Client: The target is a Ruminococcus phage tail assembly chaperone (protein E, or 41 or 14), possibly just one domain of it. Its largely helical site mixes oily and aromatic side chains with charged ones. How can a minibinder cover the former while accommodating the latter?

Target sequence: MPKTLNFNKMQKPSLRIELADEKHTTIFVMPPTKGEIEAFGEISAKLGGNKLDEAIEMCAKLMSHNIAKIPITAETLADWDIYDIQMFYRTYIDYLLEIKNSKN

Starting binder sequence: DLYDPEEDDLVKLVKAFARMMFGPDAAIVIEPRKDKNGNNIVVVLAGPPGVKLSVDDPRGADIVTDIPFDPNEPSDDPLFRN

Co-folded model of the target and the binder:
């Protein structure tokens, strides 16, 4: 990995996640785009959808925004329950808040 | 008016998660406050439909998230640029 001297607040840390697959694949997730945030808002406002499937799709989309560009799909997360989703949510939001709070 | 909590990208993201977890009718409160150090935060509380949510007594909220903000900056956060 190349060494970097960062004189610019534009460089963002990543969130390390280890997947529960056989290889324990590690991904480094980055912040979402504004387009992703807007799309999630539209999806979340729909009445009568399958909430678990929609939440899993959101998590997969967010996790696919990773440094190595490893695709994460709903199939990758098929065994996730509501507690896994909540744990990812808390971790991801805390990660974004850490980045936001570190800017001066 | 530069800052609008409803346009804050983190607030939008937290709202989306809450609605994914509890449905489109999730109970959500978004309220600007000062923390104990005088810093500006937006308190976001969320829970199932019909739950009573209060910033002064956040028991009963399934989600409690404090988001710092600067009232003199636009709500458009470069953290989330395309």
């Amino acid at each position: 990995m190349p060494k970097t001297l960062n004189f610019n607040k534009m460089q963002k840390p990543s969130l390390r996640i280890e997947l529960a697959d056989e290889k324990h694949t590690t991904i480094f997730v980055m912040p979402p785009t504004k387009g992703e945030i807007e799309a999630f808002g539209e999806i979340s406002a729909k009445l009568g959808g399958n909430k678990l499937d929609e939440a899993i799709e959101m998590c997969a989309k967010l996790m696919s925004h990773n440094i190595a560009k490893i695709p994460i799909t709903a199939e990758t997360l098929a065994d996730w329950d509501i507690y896994d989703i909540q744990m990812f949510y808390r971790t991801y939001i805390d990660y974004l808040l850490e980045i936001k709070n570190s800017k001066n | 008016d530069l800052y609008d909590p409803e346009e804050d990208d983190l607030v939008k993201l937290v709202k989306a998660f809450a609605r994914m977890m509890f449905g489109p009718d999730a109970a959500i409160v978004i309220e600007p406050r000062k923390d104990k150090n005088g810093n500006n935060i937006v308190v976001v509380l969320a829970g199932p439909p019909g739950v009573k949510l209060s910033v002064d007594d956040p028991r009963g909220a399934d989600i409690v998230t404090d988001i710092p903000f600067d009232p003199n900056e636009p709500s458009d956060d470069p953290l989330f640029r395309n």

Consultant: We can compare each variant with the template, meaning the best design so far. All structures and outcomes here are computed predictions, not experimental observations.

Client: What happens with binder Leu79 to Ile?

Consultant: It is predicted to be tolerated, with no real shift in rank. In its loop, leucine rests against target Pro31 and Ile99, while isoleucine keeps only Ile99. The proline contact appears dispensable, and the template stays.

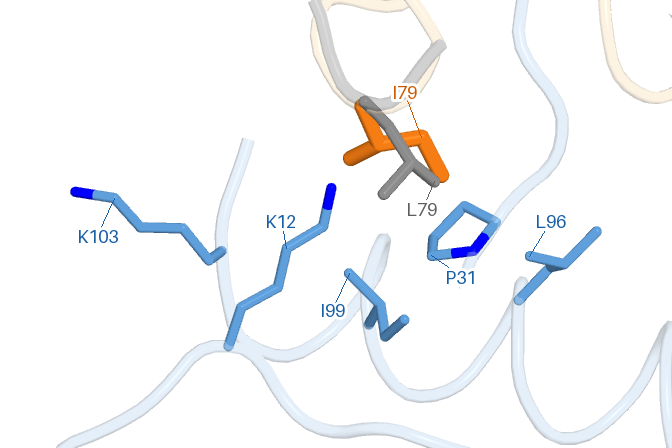
Binder Leu79 to Ile, with the old side chain gray, the new one orange, and target residues including Pro31 and Ile99 blue. Each close-up shows one of several predicted models, with close polar atoms joined by dashes; the text follows the consensus of the predictions, so the two can differ.

Client: And Leu10 to Ala, in the binder's first helix?

Consultant: That variant ranks far lower. Leucine lies against target Leu96 and Lys100, whereas alanine only grazes Leu97. Binder Leu79 also loses target Pro31. A methyl group is probably too short to cover this patch.

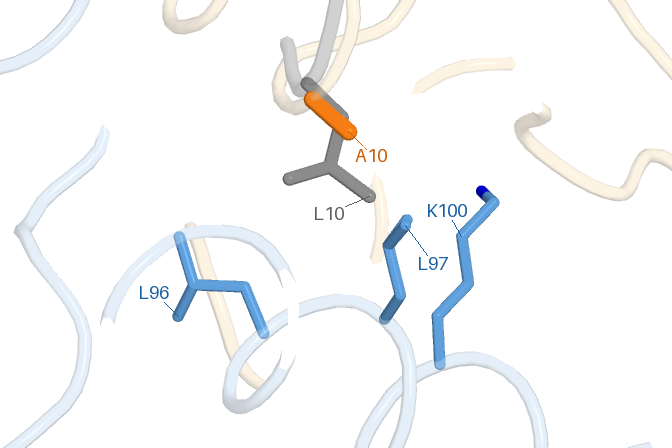
Binder Leu10 to Ala, beside target Leu96, Leu97 and Lys100.

Client: What about its neighbor, Asp9 to Met?

Consultant: The rank is about the same. Aspartate forms a salt bridge with target Lys34 and touches Ile37, but sits near the like charge of Glu38. Methionine lies against all of them, and binder Arg81 and Asn82 gain hydrogen bonds to Lys34. Those gains and the relief of repulsion may offset the lost bridge. The change is not kept.

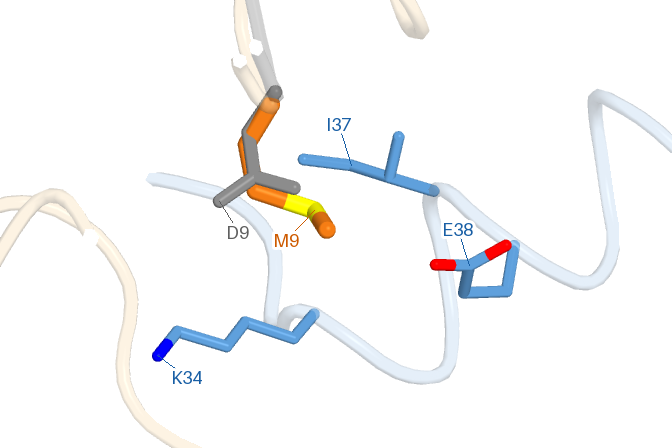
Binder Asp9 to Met, beside target Lys34, Ile37 and Glu38.

Client: How does binder Leu10 to Met fare?

Consultant: It is predicted to be tolerated, without an advantage. Methionine retains target Leu96 and Lys100 and adds Ile93 and Leu97. Binder Leu79 gains target Leu96, while binder Val14 loses Ile93. Taken with alanine, this suggests the position needs hydrophobic bulk but is flexible about shape. Leucine stays.

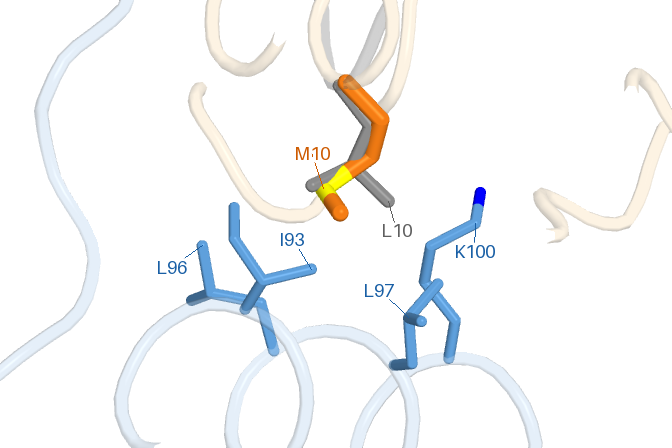
Binder Leu10 to Met, beside target Ile93, Leu96, Leu97 and Lys100.

Client: And Met20 to Ala, farther along that helix?

Consultant: This variant ranks level with the template, which remains in place. Methionine spans target Ile43, Ser44, Glu54, Ala55 and Met58, and alanine keeps only Glu54 and Ala55. Binder Ala16 picks up target Met58, and binder Pro24 meets Gly48, which may compensate. A residue can touch a broad area without being essential.

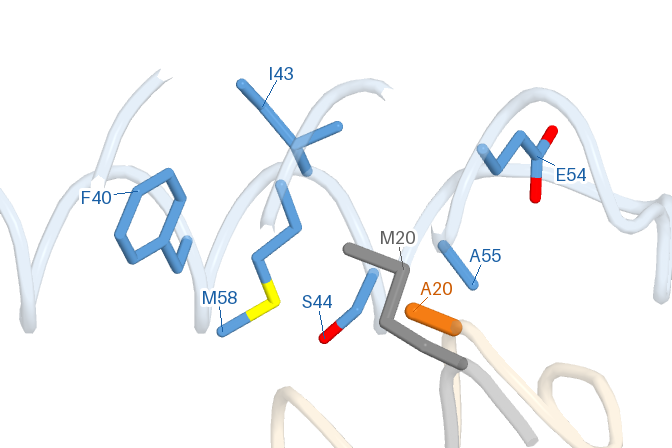
Binder Met20 to Ala, beside target Phe40, Ile43, Ser44, Glu54, Ala55 and Met58.

Client: What does binder Leu13 to Gly do?

Consultant: It is predicted to be severely damaging. Leucine nestles against target Ile37, Tyr92 and Ile93, while glycine merely brushes Phe40, Gly41 and Ile93. The binder shifts position, and despite some new contacts, its Ala16, Phe17 and Met20 lose target Phe40, Met58 and Ile43, respectively. Glycine probably leaves a hydrophobic gap and may also loosen the helix.

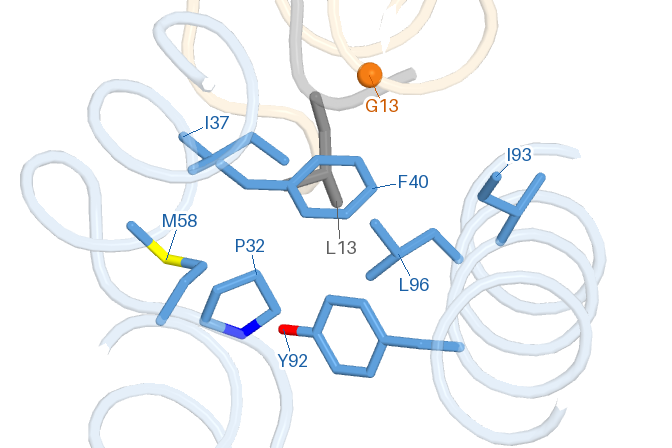
Binder Leu13 to Gly, with target residues including Ile37, Phe40, Tyr92 and Ile93.

Client: What is the prediction for binder Met21 to Thr?

Consultant: It underperforms in silico. From the first helix, methionine reaches target Ile82 and Gln86, but threonine hardly reaches Ile82. The shorter, more polar side chain probably leaves that surface uncovered. Threonine's branching close to the backbone also tends to suit helices less well.

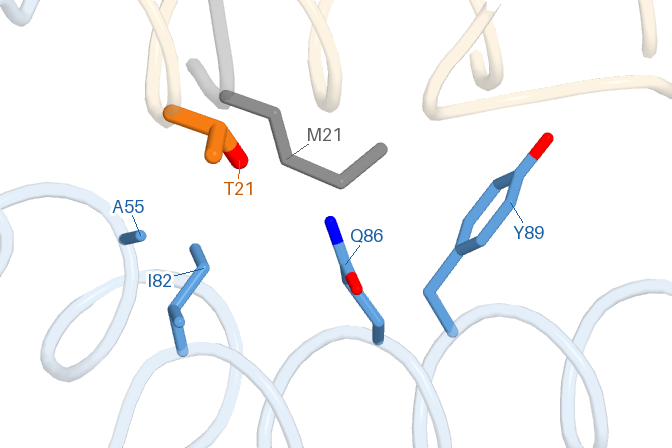
Binder Met21 to Thr, beside target Ala55, Ile82, Gln86 and Tyr89.

Client: And binder Leu13 to Ser?

Consultant: The variant ranks much lower. Serine meets target Phe40 in place of leucine's Ile37, Tyr92 and Ile93, and the binder again sits differently. Its Phe17 loses target Met58, and its Met20 loses Ile43 and Ser44. Since serine fails as glycine does, the missing hydrophobic bulk is a likelier cause than glycine's flexibility alone.

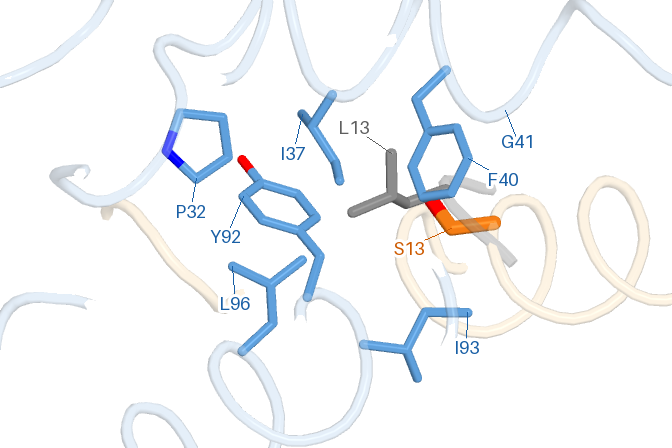
Binder Leu13 to Ser, with target residues including Ile37, Phe40, Tyr92 and Ile93.

Client: What about Asp76 to Thr, in a binder loop?

Consultant: That is predicted to be tolerated, leaving the rank and the template unchanged. Aspartate's salt bridge with target Lys34 gives way to a glancing contact. Water competes for exposed charges, which may explain why this pairing contributes little.

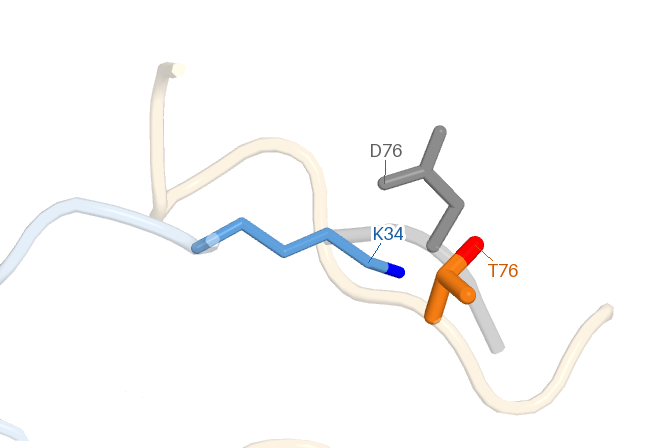
Binder Asp76 to Thr, beside target Lys34.

Client: How does Phe17 to Leu compare, in the binder's first helix?

Consultant: It ranks lower. The ring fits against target Met58, Leu62, Phe88 and Tyr89. Leucine keeps Met58 and Tyr89 and adds Ile93, but misses Leu62 and Phe88. Binder Thr65 also loses its hydrogen bond to Tyr89. Being hydrophobic seems insufficient here, as the ring's reach and flat shape probably matter too.

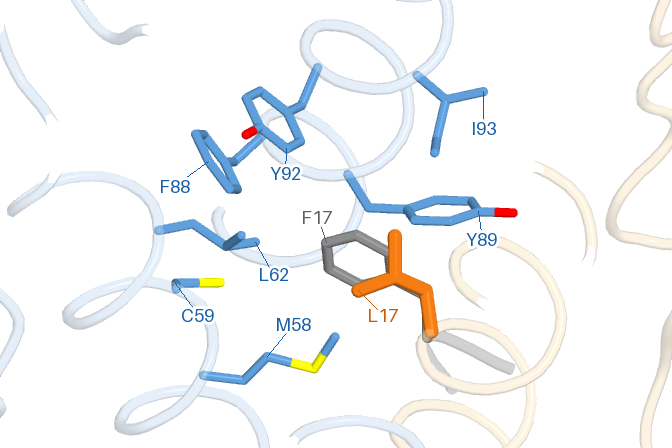
Binder Phe17 to Leu, with target residues including Met58, Leu62, Phe88 and Tyr89.

Client: And binder Leu13 to Thr?

Consultant: It is predicted to be damaging, though less so than glycine or serine. Leucine's firm contacts give way to light ones with target Pro32, Ile37, Ile93 and Leu96, while binder Leu10 gains Leu97. Threonine's extra methyl group may fill part of the space that the smaller residues leave empty.

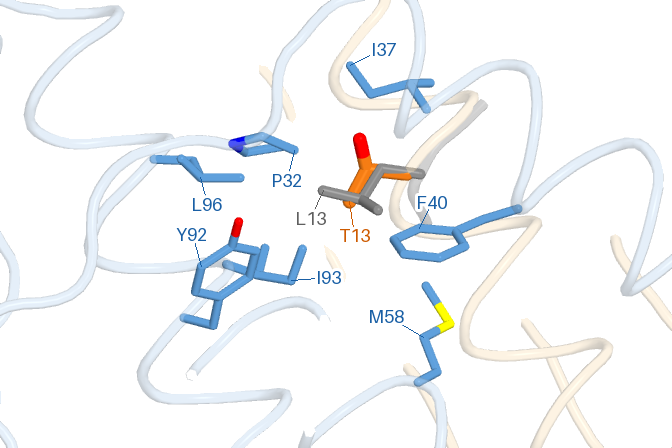
Binder Leu13 to Thr, with target residues including Pro32, Ile37, Ile93 and Leu96.

Client: What comes of binder Ala16 to Gly?

Consultant: This variant underperforms in silico. Alanine's methyl group sits against target Phe40, whereas glycine only skims Phe40 and Ser44. Binder Leu13 takes up contact with Phe40, but binder Phe17 loses Met58. Alanine likely supplies both a snug fit and helix stability, and this change cannot separate the two.

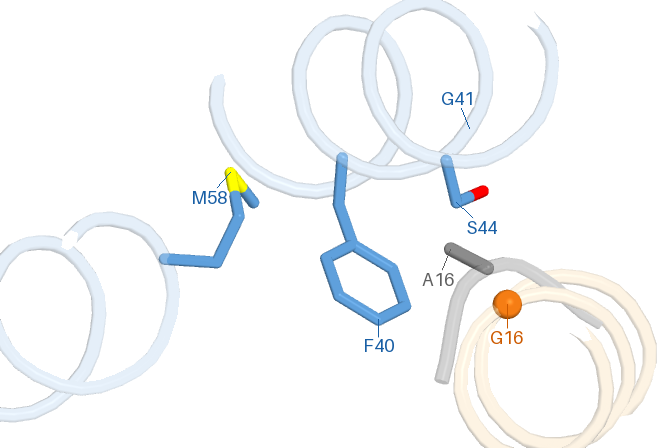
Binder Ala16 to Gly, beside target Phe40, Gly41, Ser44 and Met58.

Client: And Phe22 to Leu, in the same helix?

Consultant: It makes no real difference to the rank and is not adopted. Phenylalanine scarcely meets target Lys51, while leucine forms a backbone hydrogen bond with it. The ring seems to matter little at this edge of the interface.

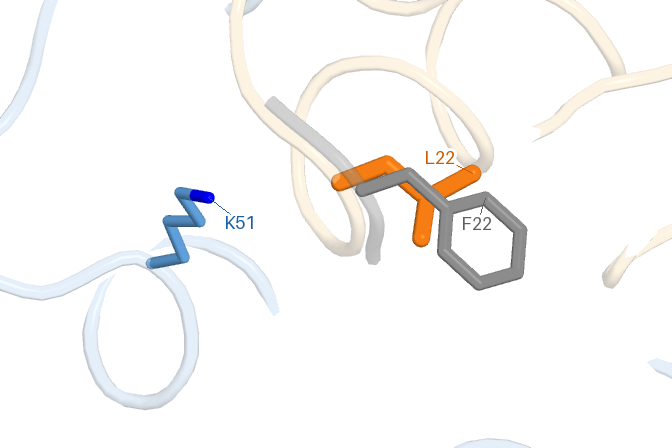
Binder Phe22 to Leu, beside target Lys51.

Client: What about binder Phe17 to Lys?

Consultant: The change is predicted to be very damaging. Lysine keeps target Tyr89 but loses Met58, Leu62 and Phe88. Binder Ile63 and Thr65 also part from Tyr89, though binder Met20 gains it. Lysine fares worse than leucine, plausibly because it both removes the ring and brings a charge to an oily pocket.

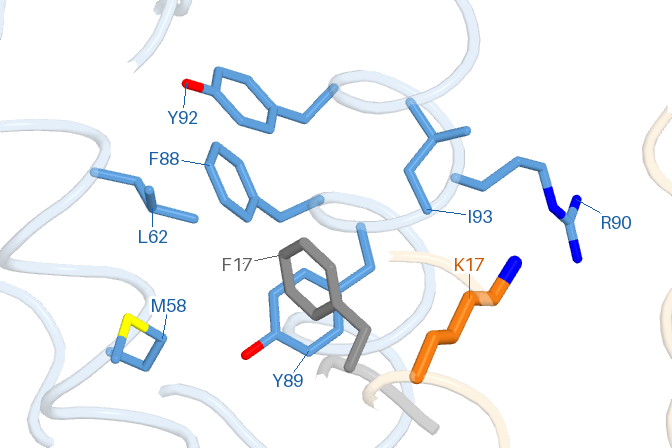
Binder Phe17 to Lys, with target residues including Met58, Leu62, Phe88 and Tyr89.

Client: How does Val14 to Thr do, also in the binder's first helix?

Consultant: It outperforms the template in silico. Valine touches target Ile93, whereas threonine lies against Tyr89 and hydrogen-bonds to it, with a backbone hydrogen bond as well. Binder Ile63 and Thr65 give up Tyr89, binder Leu10 gains target Ile93 and Leu97, and binder Leu13 trades Ile93 for Met58. Threonine is close to valine in shape but has a hydroxyl, which probably suits the tyrosine's polar tip. This variant becomes the template.

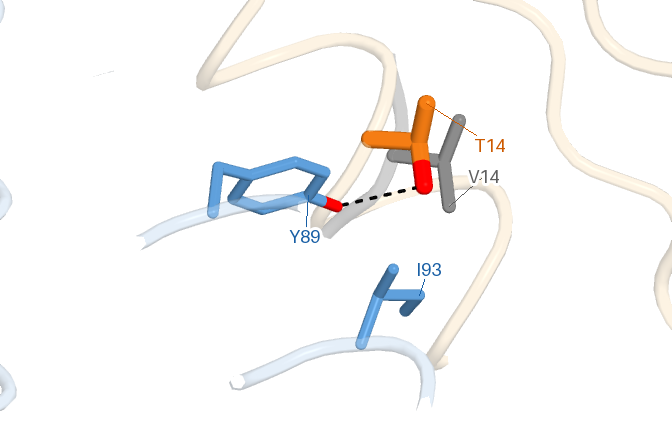
Binder Val14 to Thr, beside target Tyr89 and Ile93.

Client: And Asp66 to Glu, in the binder's third strand?

Consultant: That is predicted to be advantageous, so it joins Thr14 in the template. Either acid only grazes target Leu97, so direct contacts do not explain the gain. Elsewhere, binder Leu13 gains target Tyr92 and binder Phe17 gains Leu62 and Phe88. Against that, Leu13 loses target Met58, binder Met21 loses Ala55, and Thr14 loses its backbone hydrogen bond. The longer side chain may indirectly alter how the helix settles.

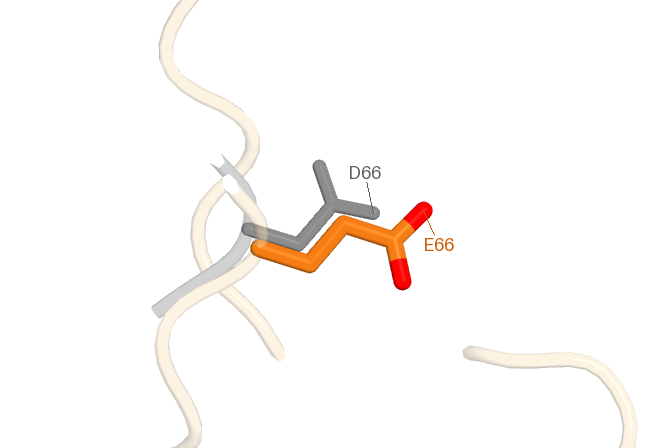
Binder Asp66 to Glu, with no target residue near enough to be drawn.

Client: What does Ser54 to Asp do, in a binder loop?

Consultant: It ranks lower and is not carried forward. Neither residue has a lasting contact with the target. Binder Phe80 gains a backbone hydrogen bond with target Lys34, but binder Leu13 loses Tyr92, and binder Phe17 loses Leu62 and Phe88. Those losses may account for the drop, though the contacts do not show how this loop causes them.

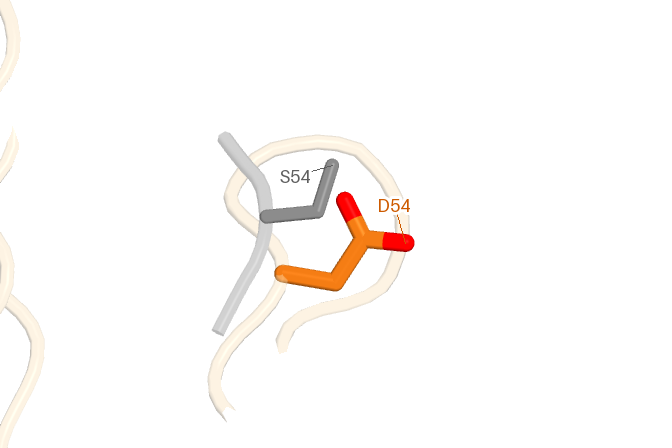
Binder Ser54 to Asp, with no target residue near enough to be drawn.

Client: Which design comes out best overall?

Consultant: The one carrying Val14 to Thr and Asp66 to Glu. It ranks higher than the start, and its interface is predicted with confidence. In that model, binder Thr14, Ile63 and Thr65 all meet target Tyr89.

Final binder sequence: DLYDPEEDDLVKLTKAFARMMFGPDAAIVIEPRKDKNGNNIVVVLAGPPGVKLSVDDPRGADIVTEIPFDPNEPSDDPLFRN

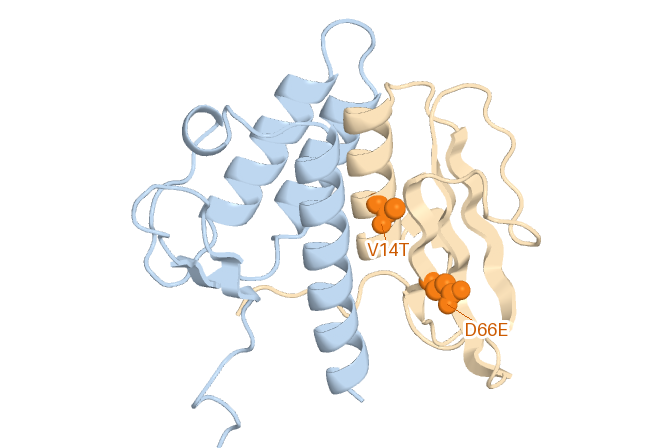
The whole final complex, with the target pale blue, the binder pale orange, and the side chains that differ from the start as orange spheres.

Client: So what does this target want from a binder?

Consultant: The predictions favor a helix with a well-fitted hydrophobic face. Binder position 17 prefers an aromatic ring reaching target Met58, Leu62, Phe88 and Tyr89. Position 13 needs leucine-like bulk near target Tyr92, and position 10 takes leucine or methionine against target Leu96. Alanine at 16 suits target Phe40, and methionine at 21 supplies the reach to target Ile82 and Gln86.

They also favor threonine at binder position 14, where it can hydrogen-bond to target Tyr89, and glutamate at 66, for less clear reasons. Binder positions 9, 20, 22, 76 and 79 each accept the substitution tried, and neither aspartate bridge to target Lys34 appears essential on its own.

The changes to avoid, by these predictions, are small or polar residues at binder position 13, alanine at 10, glycine at 16, threonine at 21, aspartate at 54, and giving up the ring at 17, above all for a charged side chain.